Target, shikimate kinase from Corynebacterium glutamicum: MLLPIVVLVGLPGAGKSTIGRRLARALNTELVDSDELIERATGKACGAVFSELGEPAFRELEAIHVAEALKSSGVVSLGGGSVLTESTRELLKGQDVVWIDVPVEEGIRRTANERSRPVLQAADPAEHYRNLVKVRTPLYEEVATYRLRTNNRSPQQVVAAVLHHLEID

Starting nanobody (VHH): QVQLQESGGGLVQAGGSLRLSCAASGTTFAGYNLGWYRQAPGKQREWVAGILSKGATIYADFVKGRFTISRDNAKNTVFLQMNSLKPEDTAVYYCNRISSNPNSADLPWGKGTQVTVSS

Predicted structure:
């Protein structure tokens, strides 16, 4: 039975894709990204899938691809809303889950410049992002084995911190 | 043994319609997400439409508005209603369960059903 080396979770703008790619390279393994699995399965950008299906159906599809991603032996990056699904939170128990915790104002700034994300289509994107923080922070706390705050750290420093965490035991 | 059997293809003029069916034996469609795919000569197989286990539908951009996917779990069958057909829709059409593993098909592919659209 294969298990991930590490699972990355966190809000939009946390840099999970950049960190995940660098981490996979450093560990000489692959990155499996649940949003990319959805994109490969449907041939559509993940935001377009979300818009067409609506959130409840998107979470249903997402949960299947998250479950598959978690069977891999590499670095796994999960879409920011995946923790809303209870079955996903159950699968994360016993896994090494790193929460890439970006400061709220940094997350707002980063997502303001990324127009493909649903948060950028809200009437008040900053307020919407703050609501995401409020709703999802308890869920990241529930699933994470390591909360890595990224303020004042480069992607390279974040990767180094994750690698250090993985070598503790 | 698991088998997928596609049917309903044929030759039609541009602007015409066809209804494809795909029945499964040796497995169940209920509880699974299902998809239609197509493969033209010399091209890779591509996703066309999907229907989730609870009925939500999603379509490739190139067929949006012209095709409708549906399912009948009691008959273990998935359908594709194809309207306003274009010559570019000419391909062999296949069904499958939507694979959670992007490197492999979920079930063994059937023979497919040929759709040919004349200009």
């Amino acid at each position: 039975m294969l298990l991930p080396i590490v699972v990355l979770v966190g809000l939009p703008g946390a840099g999970k894709s950049t960190i995940g790619r660098r981490l996979a390279r450093a560990l000489n393994t692959e990155l499996v990204d649940s949003d990319e699995l959805i994109e490969r399965a449907t041939g559509k950008a993940c935001g377009a899938v979300f818009s067409e299906l609506g959130e409840p159906a998107f979470r249903e599809l997402e949960a299947i691809h998250v479950a598959e991603a978690l069977k891999s032996s590499g670095v796994v990056s999960l879409g920011g809303g995946s923790v809303l699904t209870e079955s996903t939170r159950e699968l994360l128990k016993g896994q090494d889950v790193v929460w890439i915790d970006v400061p709220v104002e940094e997350g707002i700034r980063r997502t303001a410049n990324e127009r493909s994300r649903p948060v950028l289509q809200a009437a008040d994107p900053a307020e919407h992002y703050r609501n995401l923080v409020k709703v999802r922070t308890p869920l990241y706390e529930e699933v994470a084995t390591y909360r890595l705050r990224t303020n004042n750290r480069s992607p390279q420093q974040v990767v180094a911190a994750v690698l250090h965490h993985l070598e503790i035991d | 043994q698991v088998q997928l059997q596609e049917s309903g293809g044929g030759l039609v003029q541009a602007g015409g319609s066809l209804r494809l069916s795909c029945a499964a034996s040796g497995t169940t469609f209920a509880g699974y997400n299902l998809g239609w795919y197509r493969q033209a000569p010399g091209k890779q197989r591509e996703w066309v439409a999907g229907i989730l286990s609870k009925g939500a539908t999603i379509y490739a951009d190139f067929v949006k508005g012209r095709f409708t996917i549906s399912r009948d779990n009691a008959k273990n069958t998935v359908f594709l209603q194809m309207n306003s057909l274009k010559p570019e829709d000419t391909a062999v059409y296949y069904c499958n369960r939507i694979s959670s593993n992007p490197n492999s098909a979920d079930l063994p592919w059937g023979k497919g059903t040929q759709v040919t659209v004349s200009s």

The site is mostly helical, with hydrophobic target residues L53, A57, L61 and I64 among the charged K44, E52, E60 and E68. The binder reaches it through CDR2, CDR3 and framework residues W47 and D61. Numbering is sequential along each chain. Effects on binding are inferred from computed structures and their interfaces, and nothing here is measured. Each variant is compared with the baseline, the best design so far.

A56M in CDR2 with N101R in CDR3 ranks far lower than the starting design. Binder A56 grazes target L53 and A57, while N101 rests against target E68. With both side chains longer, the complex cannot be modelled reliably, and neither mutation can be singled out.

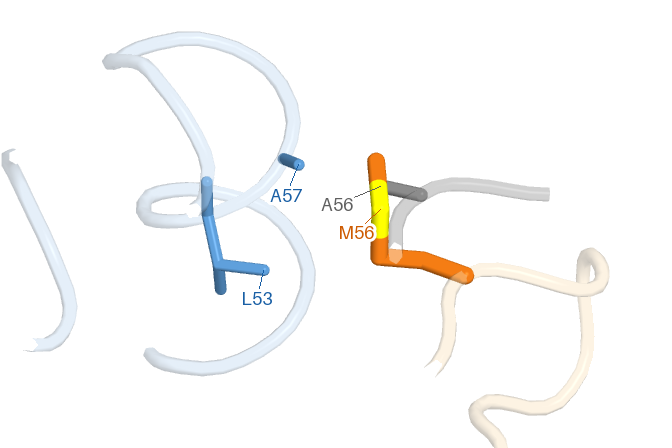
A56M, with the old side chain in gray, the new one in orange and target L53 and A57 in blue. Here and below, any dashes link polar atoms that lie close in one sampled model; some don't hold up in repeat predictions, and the text doesn't count them.

N101L alone is predicted to diminish binding. Leucine gives up asparagine's contact with target E68 and finds no lasting partner. Binder P102 also loses target L37, and N103 its hydrogen bond to target R40, suggesting that a hydrophobic residue beside the glutamate unsettles this stretch of CDR3.

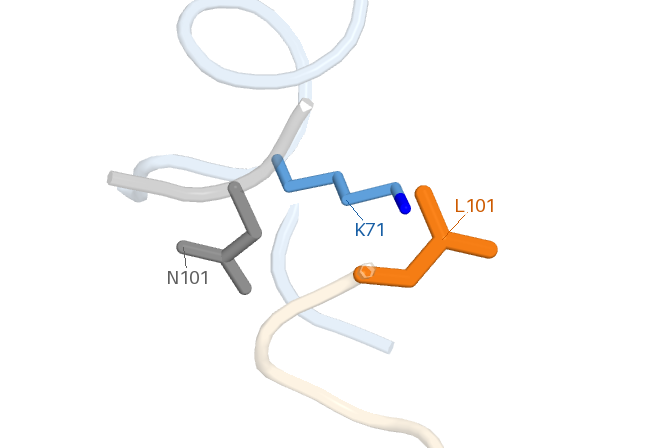
N101L and target K71, with the old binder laid onto the new pose.

With L52F in CDR2 and P102Q in CDR3, predicted affinity falls sharply. Binder L52 lies against target L53, A57 and L61, and P102 against target L37 and R40. The variant has no dependable pose. The phenylalanine ring may crowd its patch, or CDR3 may need proline's stiffness.

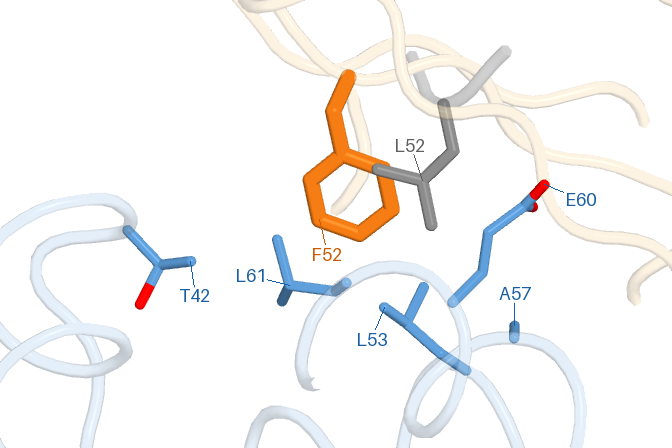
L52F with target L53, A57, E60 and L61.

S100T in CDR3 is predicted to be very harmful. Serine fits against target I64 and E68 and hydrogen bonds to the latter. Threonine keeps the hydroxyl, yet no convincing complex forms, so there may be little room for its extra methyl group.

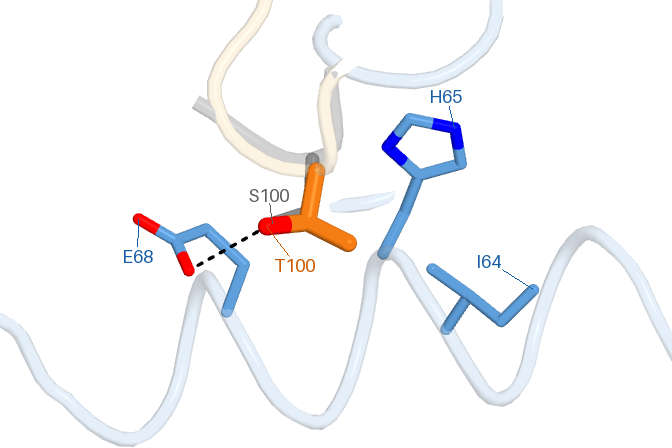
S100T with target I64, H65 and E68.

L52A is expected to reduce affinity greatly. Alanine removes most of the side chain that covers target L53, A57 and L61, and the binder's placement becomes uncertain. The starting design appears to depend on that hydrophobic contact.

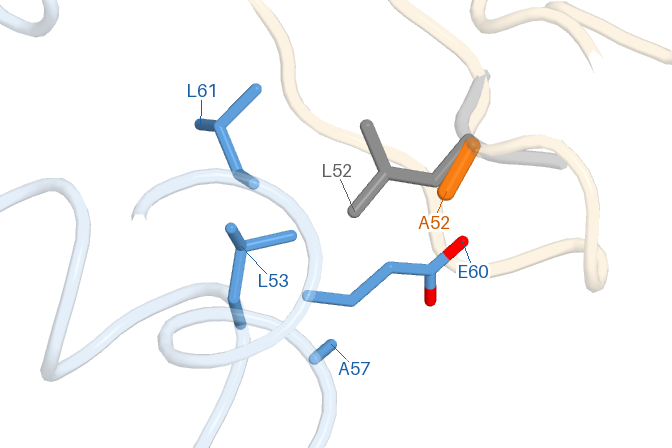
L52A laid onto the earlier design's pose, with target L53, A57, E60 and L61.

S100A ranks higher and becomes the baseline. Alanine loses the hydrogen bond to target E68 but still touches I64 and E68, and its backbone now bonds to target H65. At target E60, a salt bridge from binder K54 replaces a hydrogen bond from S53. A small nonpolar side chain probably lets CDR3 settle more snugly against the helix.

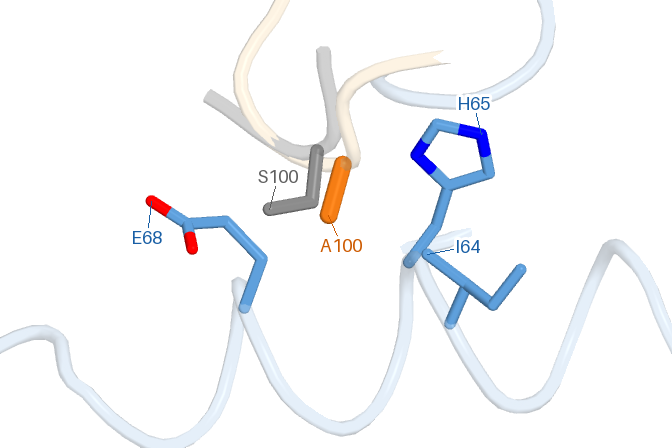
S100A with target I64, H65 and E68.

N33I in CDR1 makes predicted affinity fall steeply. Asparagine only brushes target L61 and I64, and isoleucine leaves the binder without a reliable pose. Such light contacts do not explain the loss, though branching near the backbone may fit poorly here.

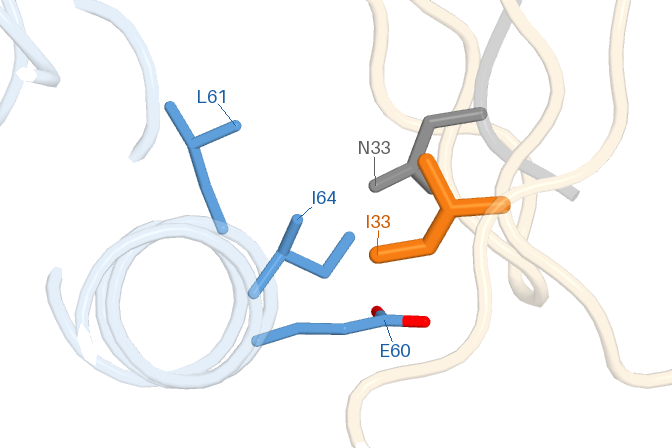
N33I with target E60, L61 and I64.

I98Y in CDR3 is predicted to boost binding and joins S100A in the baseline. Isoleucine has no consistent target contact, whereas tyrosine lies against target L61 and H65 and hydrogen bonds to H65. Binder A100 gains packing against H65 too. Tyrosine seems to suit this mixed surface, offering a ring for the leucine and a polar tip for the histidine.

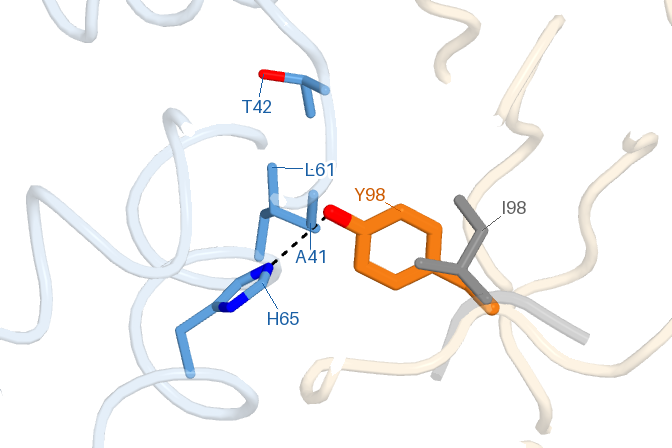
I98Y with target A41, T42, L61 and H65.

A100M ranks far lower. Methionine reaches target L37 and keeps H65 and E68, but loses I64 and the backbone bond to H65. In CDR2, binder K54 stops packing against target E60, and I58 and Y59 lose target E52. The longer side chain likely shifts the whole binder, costing more than its new contact brings.

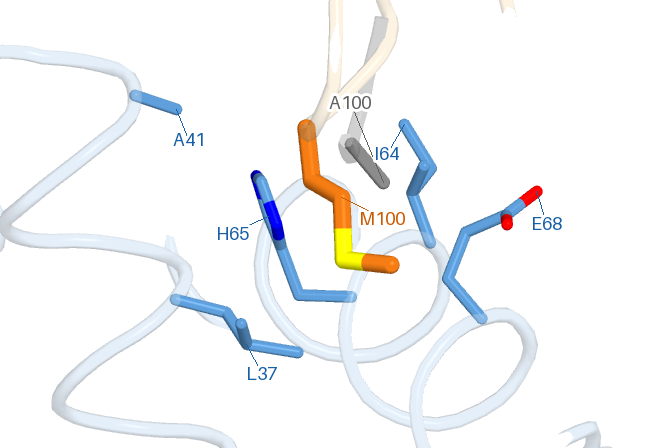
A100M with target L37, I64, H65 and E68.

Together, N33Y and A100W are predicted to diminish binding severely. Binder N33 skims target E60 and I64, and A100 nestles against target I64, H65 and E68. No trustworthy pose emerges with the two aromatics. Crowding at 100 would agree with the methionine result, but tyrosine may contribute.

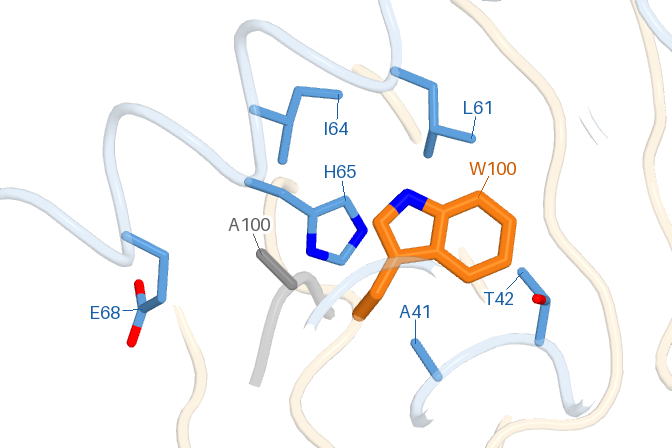
A100W with target L61, I64, H65 and E68.

I58R in CDR2 is expected to reduce affinity. Isoleucine sits among target K44, V49, E52 and L53. Arginine might seem a partner for E52, but the binder adopts a different pose in which R58 forms a salt bridge with target D96. The original patch apparently favors nonpolar packing despite its charged residues.

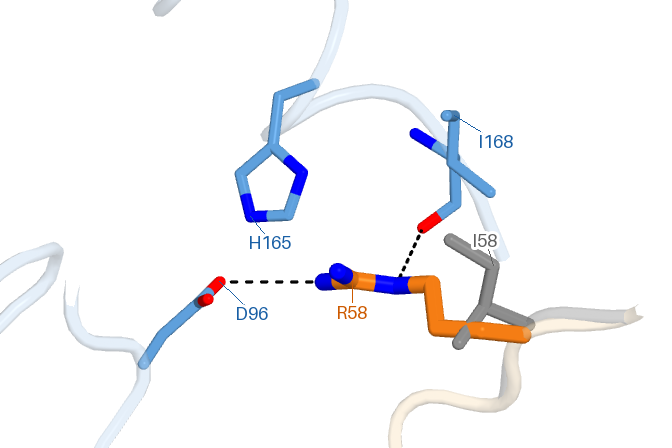
I58R and target D96, H165 and I168, with the old binder laid onto the new pose.

The CDR2 pair L52R and T57V is predicted to be strongly harmful. Binder L52 covers target L53, A57, E60 and L61, while T57 only just reaches target E52 and L53. The variant cannot be placed with confidence. A long, charged side chain on a largely hydrophobic patch is a plausible cause, although the mutations are not tested separately.

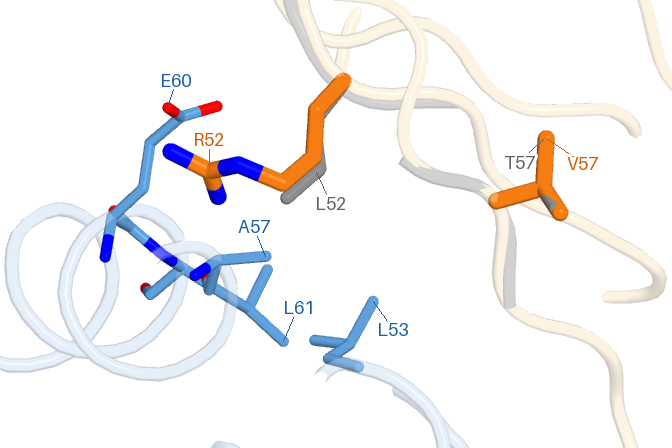
L52R and T57V laid onto the earlier design's pose, with target L53, A57, E60 and L61.

For A100D, predicted affinity falls a long way. Alanine's fit against target I64, H65 and E68 gives way to an ill-defined complex. Aspartate would add bulk and put a negative charge beside E68, both probably unwelcome.

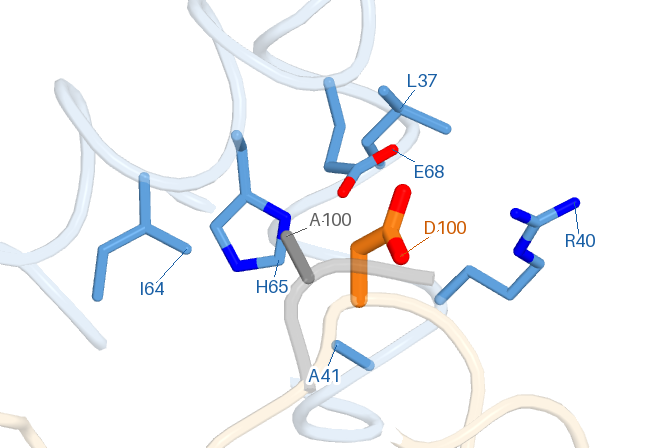
A100D with target R40, I64, H65 and E68.

N33P with L52A is expected to enhance affinity, and both enter the baseline. Proline presses against target E60 and I64, which asparagine only skims. Binder A52 keeps just target A57, while binder A56 now packs against target L53. There are costs: binder Y59 and A100 lose their backbone bonds to target E52 and H65 respectively, K54 loses its packing against target E60, and binder D61 lies near the like-charged target E52.

L52A alone ranks far lower in the starting design, so its effect appears to depend on context. Proline may make up for the lost packing, but S100A and I98Y are also present now, and neither new mutation can take the credit alone.

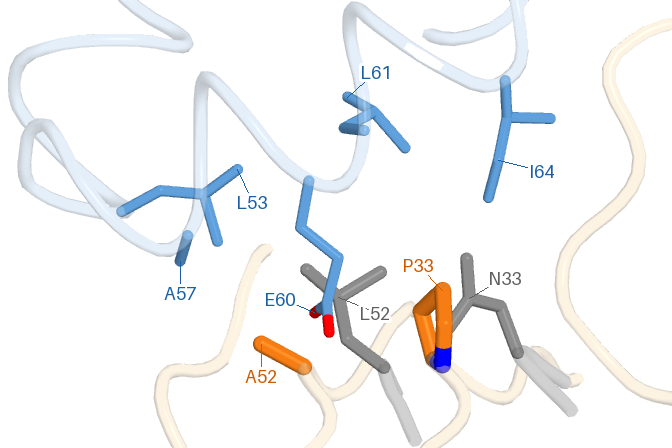
N33P and L52A with target L53, A57, E60, L61 and I64.

Combining I58M in CDR2 with Y98N in CDR3 gives a variant that ranks far lower. Binder I58 fits among target K44, V49, E52 and L53, while Y98 spans target L61, I64 and H65 and hydrogen bonds to the histidine. With both replaced, the modelling settles on no clear pose. Asparagine is probably too short to cover the same surface as tyrosine, and flexible methionine may fit less well than isoleucine, but their effects cannot be separated.

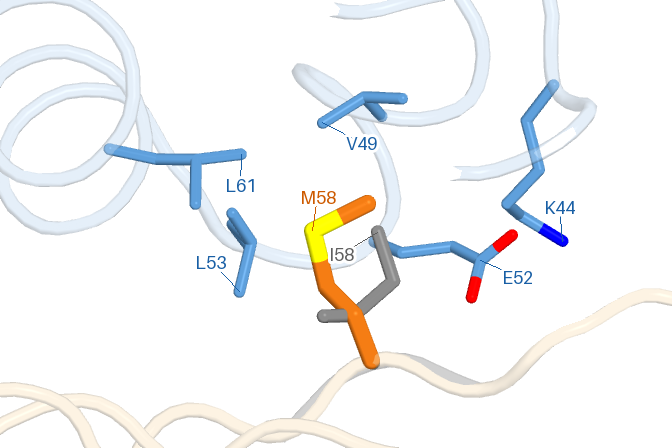
I58M laid onto the earlier design's pose, with target K44, V49, E52, L53 and L61.

The best design carries N33P, L52A, I98Y and S100A. It ranks far higher than the start, and its interface is predicted with confidence.

Final nanobody: QVQLQESGGGLVQAGGSLRLSCAASGTTFAGYPLGWYRQAPGKQREWVAGIASKGATIYADFVKGRFTISRDNAKNTVFLQMNSLKPEDTAVYYCNRYSANPNSADLPWGKGTQVTVSS

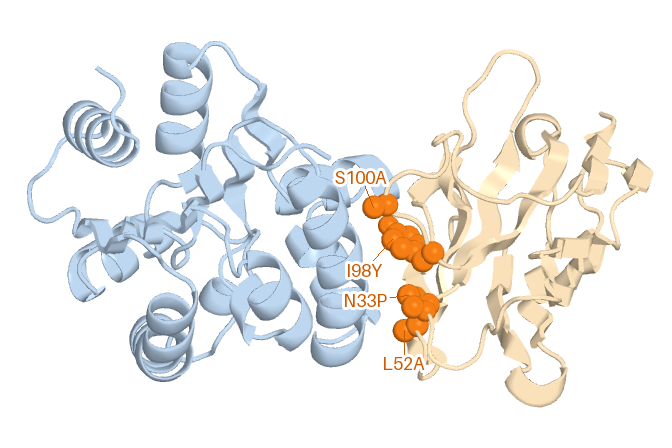
The whole final complex, with the target in pale blue, the binder in pale orange and the side chains that differ from the start as orange spheres.

Against this target, the predictions favor close packing along the helices, supported by polar contacts. In CDR3, that means tyrosine at 98 to reach target L61, I64 and H65, alanine at 100, and asparagine at 101, which ends up hydrogen bonded to target E68. In CDR2, they favor isoleucine at 58 against target K44, V49, E52 and L53. Proline at 33 and alanine at 52 are best adopted together and alongside the CDR3 mutations, since the starting design prefers leucine at 52. Around these, binder S53 hydrogen bonds to target E60, W47 touches target T42, and Y59 and D61 hold target K44, though no variant tests those positions.

The predictions argue against bulk, branching or negative charge at binder position 100, arginine at 58, isoleucine at 33 and leucine at 101. Of the larger side chains tried, only tyrosine at 98 is predicted to help, and it replaces a residue that has no lasting contact with the target.